# Designing a minibinder against archease

The target is archease from Caligidae, possibly a single domain of it. The site spans a helical surface and neighbouring strands and loops.

Target sequence: MEQVHATQESDPDRSTVGYEYLDHTADVQIHSWASTLREAIEQSALGLFNYMTDLQKVESKSILVLKADGHDLESLLYNFLDECLYHFHAEEYFVASEIEIIDFDRRPKETESLSITARLIGETFDLSKHTPGTEIKAITYSAMQIHENDSFSQIFVIVDI

Starting binder, 69 residues with three helices: RGLLTPEERAEFRRFHEEVRAMMEQVHRLAMESGEKSPEYISEIERKYRRSEAYRLYRRLKERAGLIDI

Predicted starting complex, target first:
Amino acid sequence: MEQVHATQESDPDRSTVGYEYLDHTADVQIHSWASTLREAIEQSALGLFNYMTDLQKVESKSILVLKADGHDLESLLYNFLDECLYHFHAEEYFVASEIEIIDFDRRPKETESLSITARLIGETFDLSKHTPGTEIKAITYSAMQIHENDSFSQIFVIVDI
Amino acid sequence: RGLLTPEERAEFRRFHEEVRAMMEQVHRLAMESGEKSPEYISEIERKYRRSEAYRLYRRLKERAGLIDI
Repeated sequence: MEQVHATQESDPDRSTVGYEYLDHTADVQIHSWASTLREAIEQSALGLFNYMTDLQKVESKSILVLKADGHDLESLLYNFLDECLYHFHAEEYFVASEIEIIDFDRRPKETESLSITARLIGETFDLSKHTPGTEIKAITYSAMQIHENDSFSQIFVIVDI
Repeated sequence: RGLLTPEERAEFRRFHEEVRAMMEQVHRLAMESGEKSPEYISEIERKYRRSEAYRLYRRLKERAGLIDI
């Protein structure tokens, strides 16, 4: 069984689920993948948090339920990651080490948007406990790619640092 | 310490929502024009990041101590 969080110094034996960071001038590109798009989105959000702090030091003390919607998959992804970022920046400085999308509505009724409801599991960021990484300032649509196949999905998102 | 007051949280949320709406509009315009290339989208986002609205948003985040976690 295989569960891997990949980085720029990634393992040559890349797992079937994970994320990594790619160089992109003054920004960073988060590359995430999994067997399903739902799981790839979860990995994308984990990559977001892991860039800002070492997730190995994050305990599963609290649950935050987030909701996001969008008119297409790209805007849904942007809005979801941005909501994660907002709660890290502004609310209780929430950092998640586990993320579970519990509802992924890709076929809304004609007048409704696509939506995600996710459980973020973690705790408030605390400088006395957690290792500060690099702040992510914004999610961008720049070079955003969502690739979905029957058994493999990938996401590329550039974030402003 | 960096924690926001209730007033600062409300203001930060409002600007955050404005940025999100602006970026969605940029995305919609790119989709409508057929200009989906990474270079085209990056150009539009660069123009936005130079805007007055974005600069105000950045200053608020810096004042609240949210930039260098």

All structures and binding outcomes here come from computation, not measurement. Every substitution is in the binder, and each mutant is compared with the baseline, the best design so far.

## Mutant 1

Are R to K at position 20, I to H at 41 and R to T at 49 expected to enhance or reduce affinity?

Result: Expected to reduce it. In helix 1, R20 forms salt bridges with target D82 and E83; in helix 2, I41 rests on target Y141 and R49 grazes the target. The mutant cannot be placed reliably, leaving the cause open.

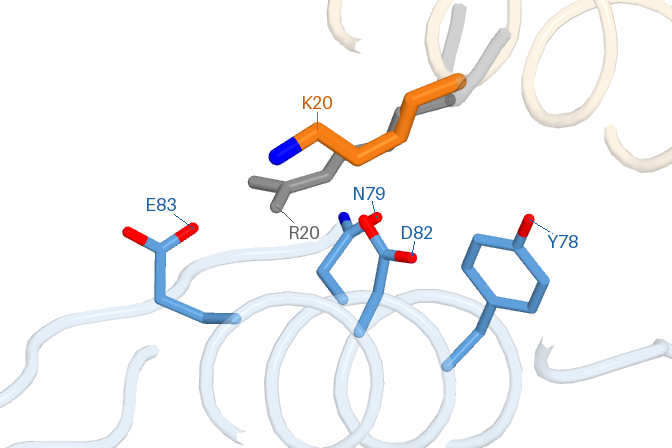
R to K at position 20 near target D82 and E83, with the old side chain gray, the new orange and target residues blue. In every panel, a dashed line is a polar contact in that particular model; only those that persist from model to model count as bonds in the text.

## Mutant 2

Is a mutant with E to G at position 45, R to G at 49 and R to K at 58 worth pursuing?

Result: No, it is predicted to bind worse. E45 hydrogen-bonds to the backbone of target Y141 and S142, and helix 3's R58 lies against target K137. No dependable complex emerges; two glycines may destabilize helix 2.

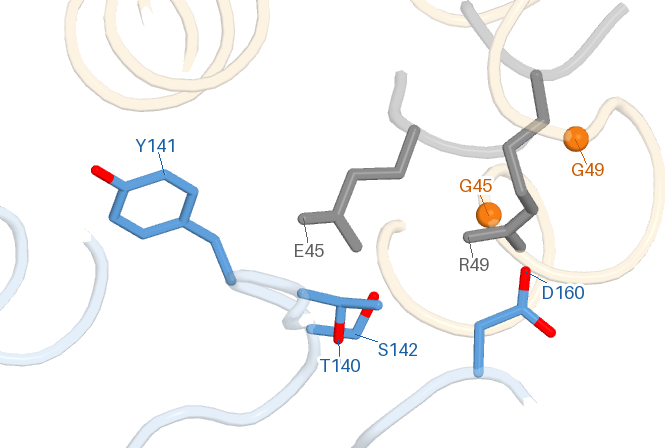
E to G at position 45 and R to G at 49, with target T140, Y141, S142 and D160.

## Mutant 3

What do R to M at position 13, E to D at 24 and L to D at 66 do to the interaction?

Result: They are predicted to loosen it. Originally, helix 1's R13 pairs with target E83, E24 hydrogen-bonds to target H71, and L66 in the tail touches target H89. The new arrangement is too uncertain to assign blame.

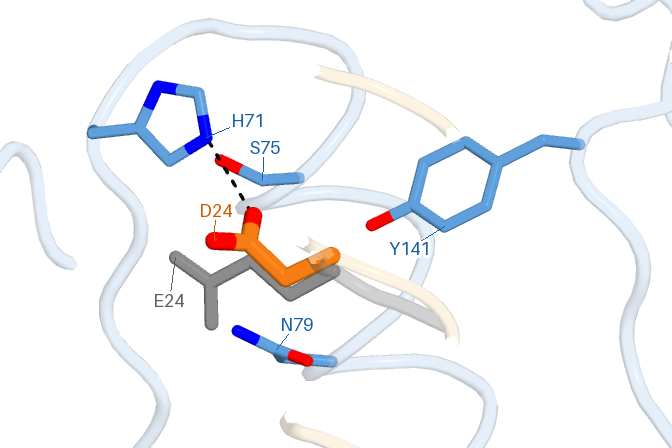
E to D at position 24, with target H71, S75, N79 and Y141.

## Mutant 4

Where does K to I at position 61 land relative to the baseline?

Result: Above it in predicted binding, becoming the new baseline. This helix 3 residue trades a hydrogen bond to target K137's backbone for packing against K137 and E135. Removing a positive charge beside a lysine plausibly helps. Binder R13 also switches from target E83 to E91.

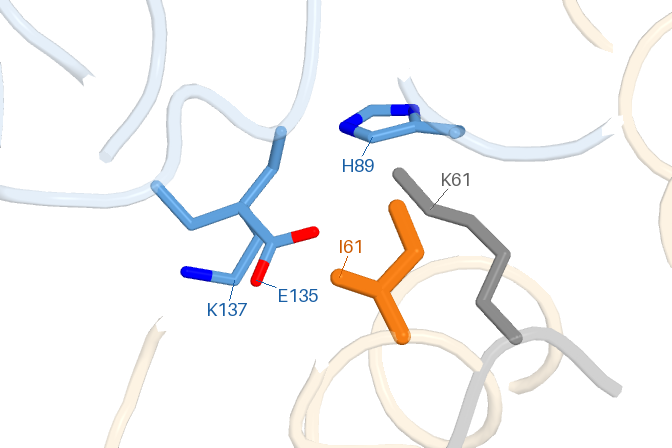
K to I at position 61, with target H89, E135 and K137.

## Mutant 5

Are L to M at position 4, E to V at 45 and R to I at 58 expected to enhance or reduce affinity?

Result: Expected to enhance it, so all three are kept. I58 gives up arginine's salt bridge with target D160 and packs against target K137, perhaps suiting its hydrocarbon stem. V45 retains only target Y141, and M4, in the opening loop, sits more loosely on target A90. Their contributions cannot be separated.

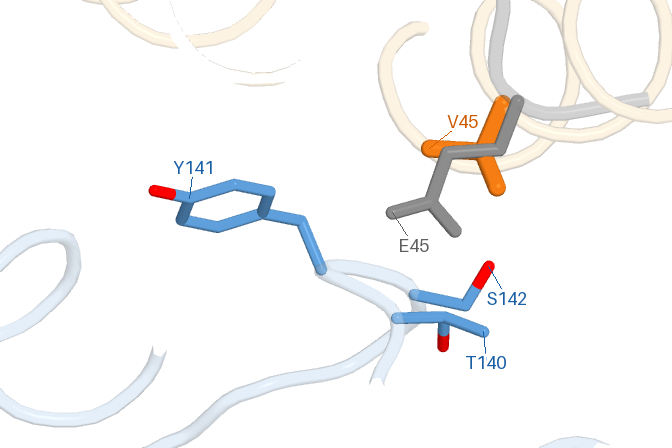
E to V at position 45, with target T140, Y141 and S142.

## Mutant 6

Is a mutant with F to A at position 12, R to Q at 28 and V to E at 45 worth pursuing?

Result: No, predicted binding is worse. E45 recovers its backbone bonds and Q28 hydrogen-bonds to target H71. However, helix 1 loses the F12 ring that covers target Y86, H89 and A90, which may outweigh those gains.

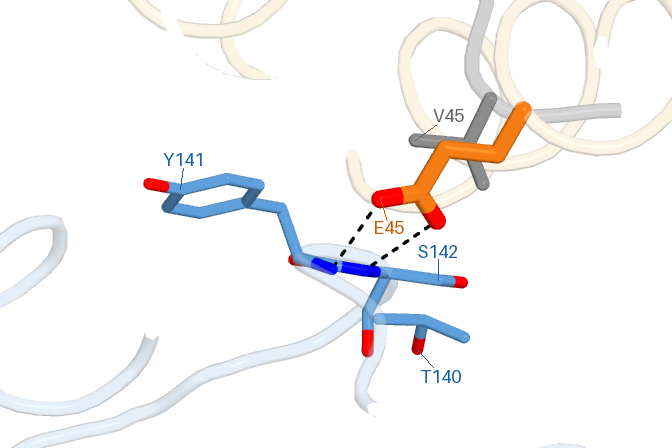
V to E at position 45, with target T140, Y141 and S142.

## Mutant 7

What do R to E at position 13, R to G at 49 and I to L at 61 do to the interaction?

Result: They loosen it greatly in the prediction, and no trustworthy pose remains. Baseline R13 pairs with target E91, R49 with target D27 and D160, and I61 contacts target H89 and K137. Losing both positive charges facing acids is a likely cause.

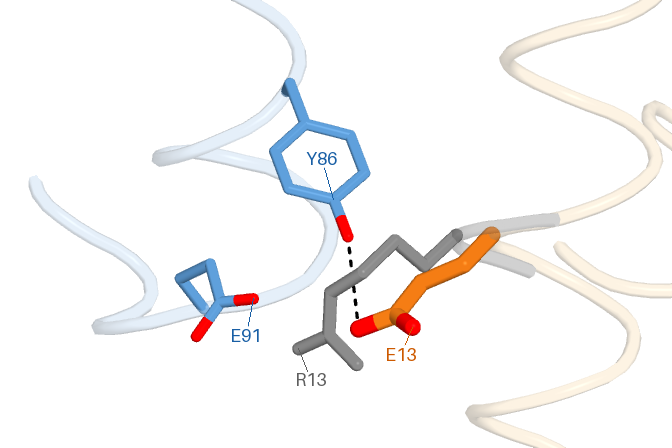
R to E at position 13, with target Y86 and E91.

## Mutant 8

Where does A to N at position 64 land relative to the baseline?

Result: On par in predicted binding, and it is not kept. Neither side chain at this helix 3 position makes lasting contact with the target.

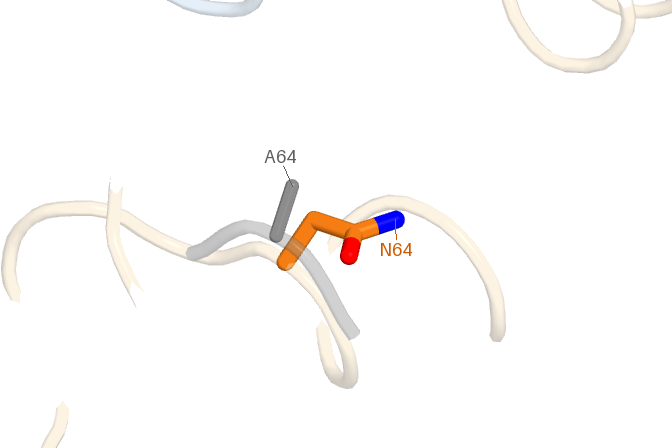
A to N at position 64, with no target residue near enough to draw.

## Mutant 9

Are H to I at position 16, R to Y at 20 and E to L at 24 expected to enhance or reduce affinity?

Result: Expected to reduce it sharply, with no reliable placement. Helix 1 loses side chains that bond to target D82, E83 and H71. The greasier replacements probably leave these polar groups without partners.

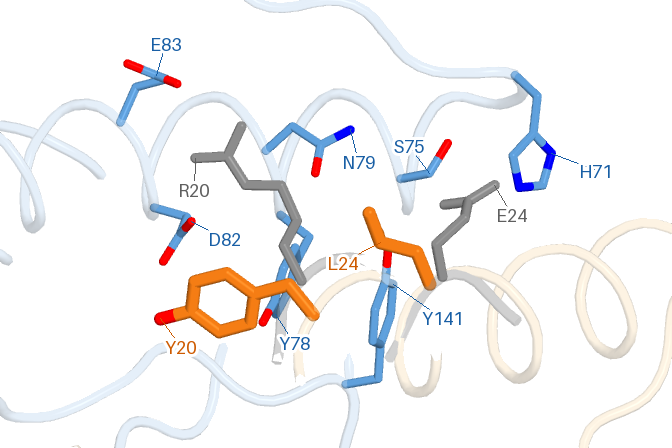
R to Y at position 20 and E to L at 24, overlaid on the earlier pose near target H71, D82 and E83.

## Mutant 10

Is F to A at position 12 worth pursuing alone?

Result: No, it is predicted to bind far worse. Alanine only brushes target Y86, where phenylalanine covers Y86, H89 and A90. This isolates F12 as important, probably for filling that patch.

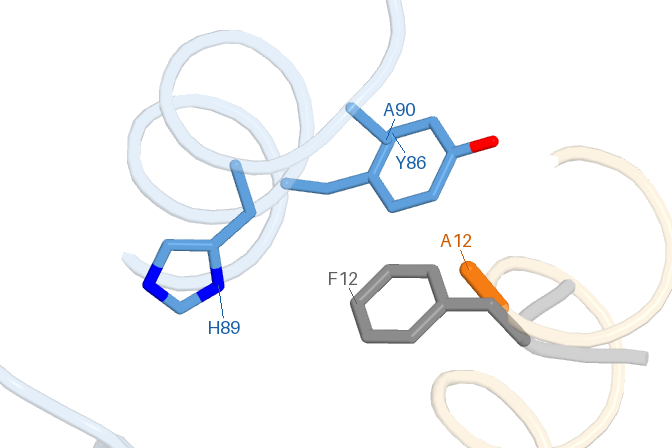
F to A at position 12, with target Y86, H89 and A90.

## Mutant 11

What do R to K at position 9 and M to I at 31 do to the interaction?

Result: Nothing notable is predicted, and the baseline stays. In helix 1, K9 loses arginine's hydrogen bonds to target A90 and Y93, suggesting they are dispensable. Position 31 stays peripheral.

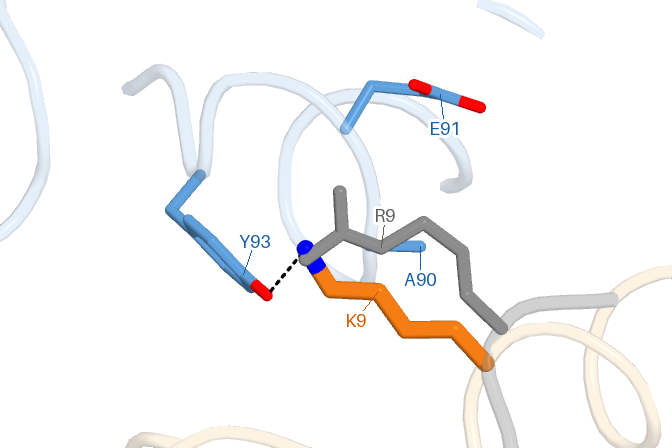
R to K at position 9, with target A90, E91 and Y93.

## Mutant 12

Where do R to Q at position 28 and L to I at 66 land relative to the baseline?

Result: Below it in predicted binding. Q28 loses touch with target H71. I66 still nestles against target F88, Y93 and F125, but its backbone no longer bonds to target E135. Either loss could matter.

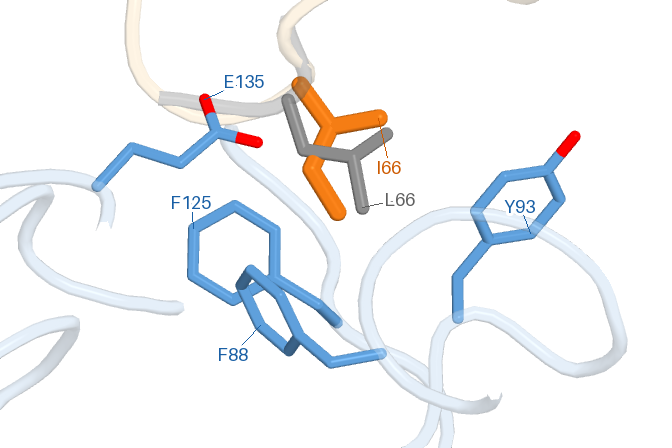
L to I at position 66, with target F88, Y93, F125 and E135.

## Mutant 13

Are M to L at position 4, F to I at 12 and R to K at 49 expected to enhance or reduce affinity?

Result: Expected to reduce it. K49 preserves both salt bridges and L4 packs against target A90. The likelier problem is I12, which reaches target A90 but misses Y86 and H89.

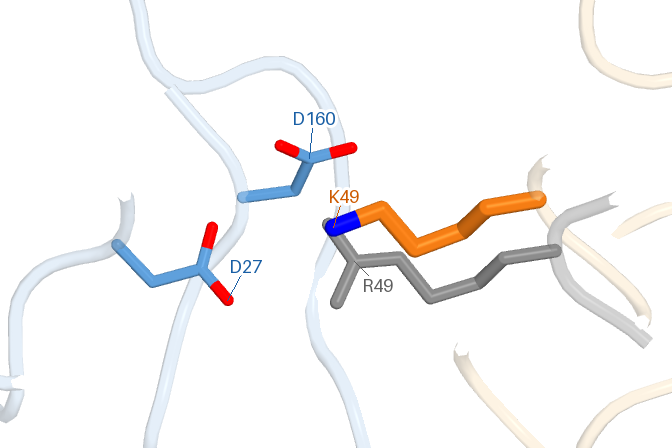
R to K at position 49, with target D27 and D160.

## Mutant 14

Is a mutant with V to N at position 45 and E to W at 62 worth pursuing?

Result: No, predicted binding is far worse. V45 rests on target Y141 and helix 3's E62 on target K137. Their replacements yield no credible complex, so contacts cannot explain the drop.

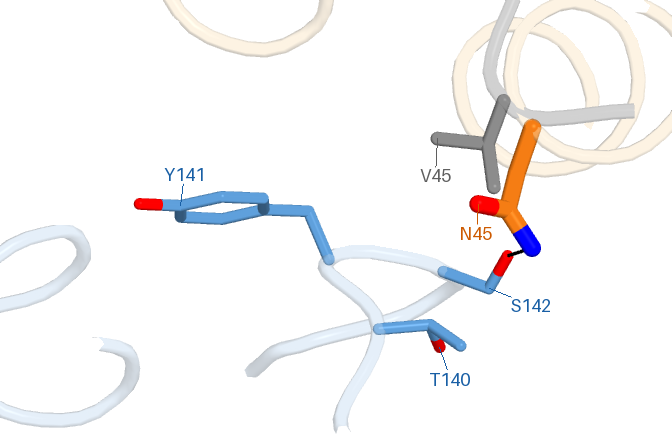
V to N at position 45, with target T140, Y141 and S142.

## Mutant 15

What do L to V at position 3, R to E at 9 and H to R at 16 do to the interaction?

Result: They are predicted to loosen it. V3 and E9 both lose target Y93. R16 replaces histidine's hydrogen bond to target D82 with salt bridges to D82 and E83, but binder R20 loses E83, so the arginines may compete.

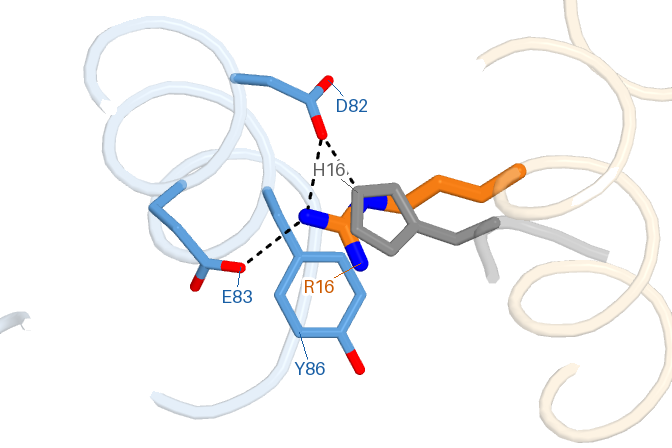
H to R at position 16, with target D82, E83 and Y86.

## Mutant 16

Where do G to S at position 65 and D to N at 68 land relative to the baseline?

Result: Above it in predicted binding, and both carry forward. In the tail, S65 hydrogen-bonds to target E135, which glycine only grazes. N68 makes light contact where aspartate has none steady, and removing a negative charge near E135 may also help.

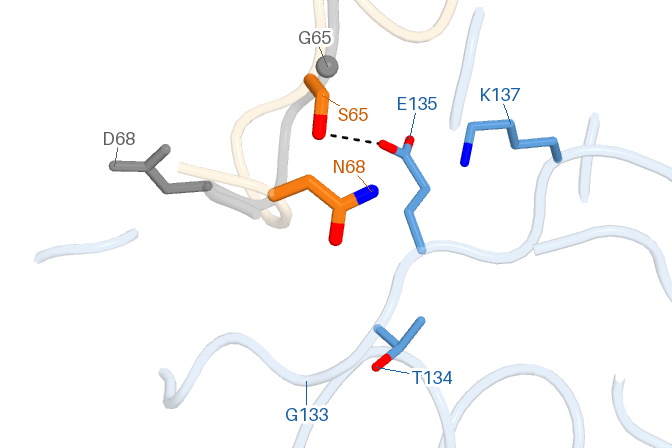
G to S at position 65 and D to N at 68, with target G133, T134, E135 and K137.

## Mutant 17

Are Y to K at position 57 and L to K at 66 expected to enhance or reduce affinity?

Result: Expected to reduce it. In helix 3, K57 loses tyrosine's hydrogen bond to target K137's backbone. K66 loses target L127 and puts a charge against target Y93 and F125, probably a poor match.

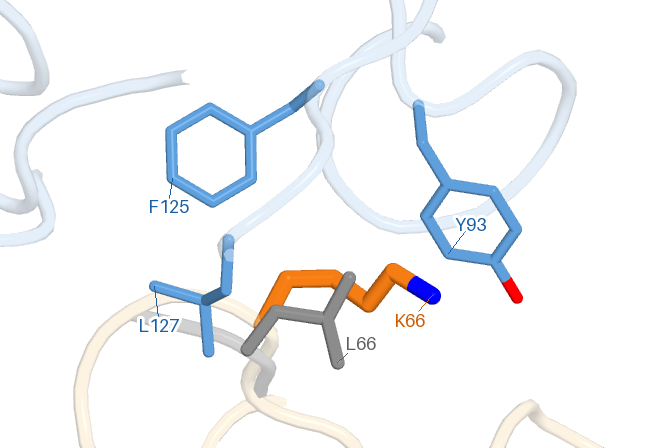
L to K at position 66, with target Y93, F125 and L127.

## Mutant 18

Is a mutant with E to D at position 24, R to Q at 28 and V to E at 45 worth pursuing?

Result: Yes, it is predicted to bind better and becomes the baseline. D24 keeps the hydrogen bond to target H71, which Q28 merely skims. E45 regains backbone bonds to target Y141 and S142, a plausible but unisolated benefit. Mutant 6 shares two of these substitutions but lacks F12.

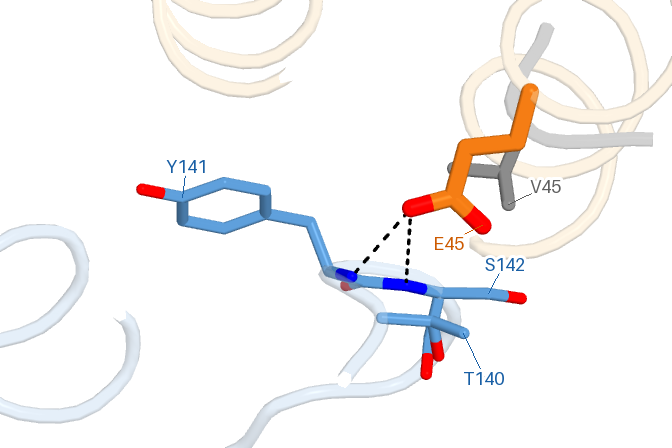
V to E at position 45, with target T140, Y141 and S142.

## Mutant 19

What do R to Q at position 1, G to S at 2 and I to M at 58 do to the interaction?

Result: They are predicted to loosen it greatly. Positions 1 and 2 lack stable target contacts before and after, and M58 lies against target K137 as isoleucine does. The contacts offer no explanation.

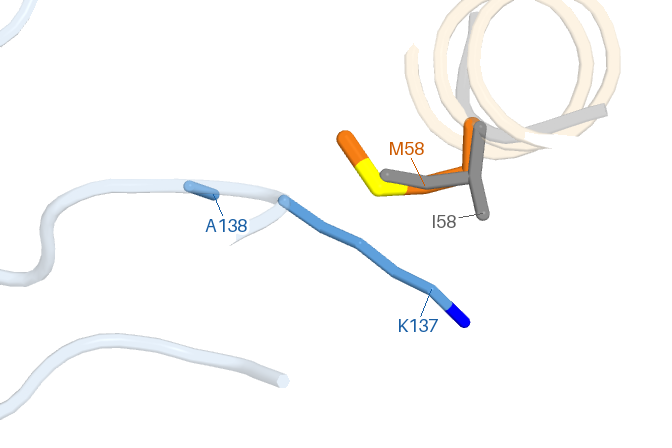
I to M at position 58, with target K137 and A138.

## The final design

Mutant 18 is best overall, with a confidently modelled interface and far better predicted binding than the start.

Final sequence: RGLMTPEERAEFRRFHEEVRAMMDQVHQLAMESGEKSPEYISEIERKYRRSEAYRLYIRLIERASLINI

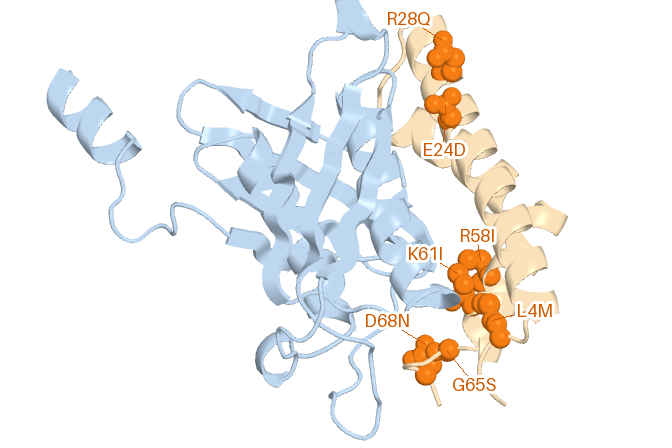
The final complex, target pale blue and binder pale orange, with side chains differing from the start as orange spheres.

## What this target wants

The predictions favor a large aromatic at binder position 12, over target Y86, H89 and A90, and isoleucine over lysine at 61. Single substitutions support both.

Less directly, they favor binder R13, H16 and R20 facing target D82, E83 and E91, an acid at 24 for target H71, and a positive charge at 49 for target D160. Binder M23, H27 and I41 surround target Y141, whose backbone suits glutamate at 45, though valine is tolerated. Isoleucine at 58 fits beside target K137, serine at 65 bonds to target E135, and leucine at 66 covers target F88, Y93 and F125.

The predictions disfavor shrinking F12, stripping polar side chains from helix 1's binding face, putting glycine in helix 2, and placing a charge at position 66.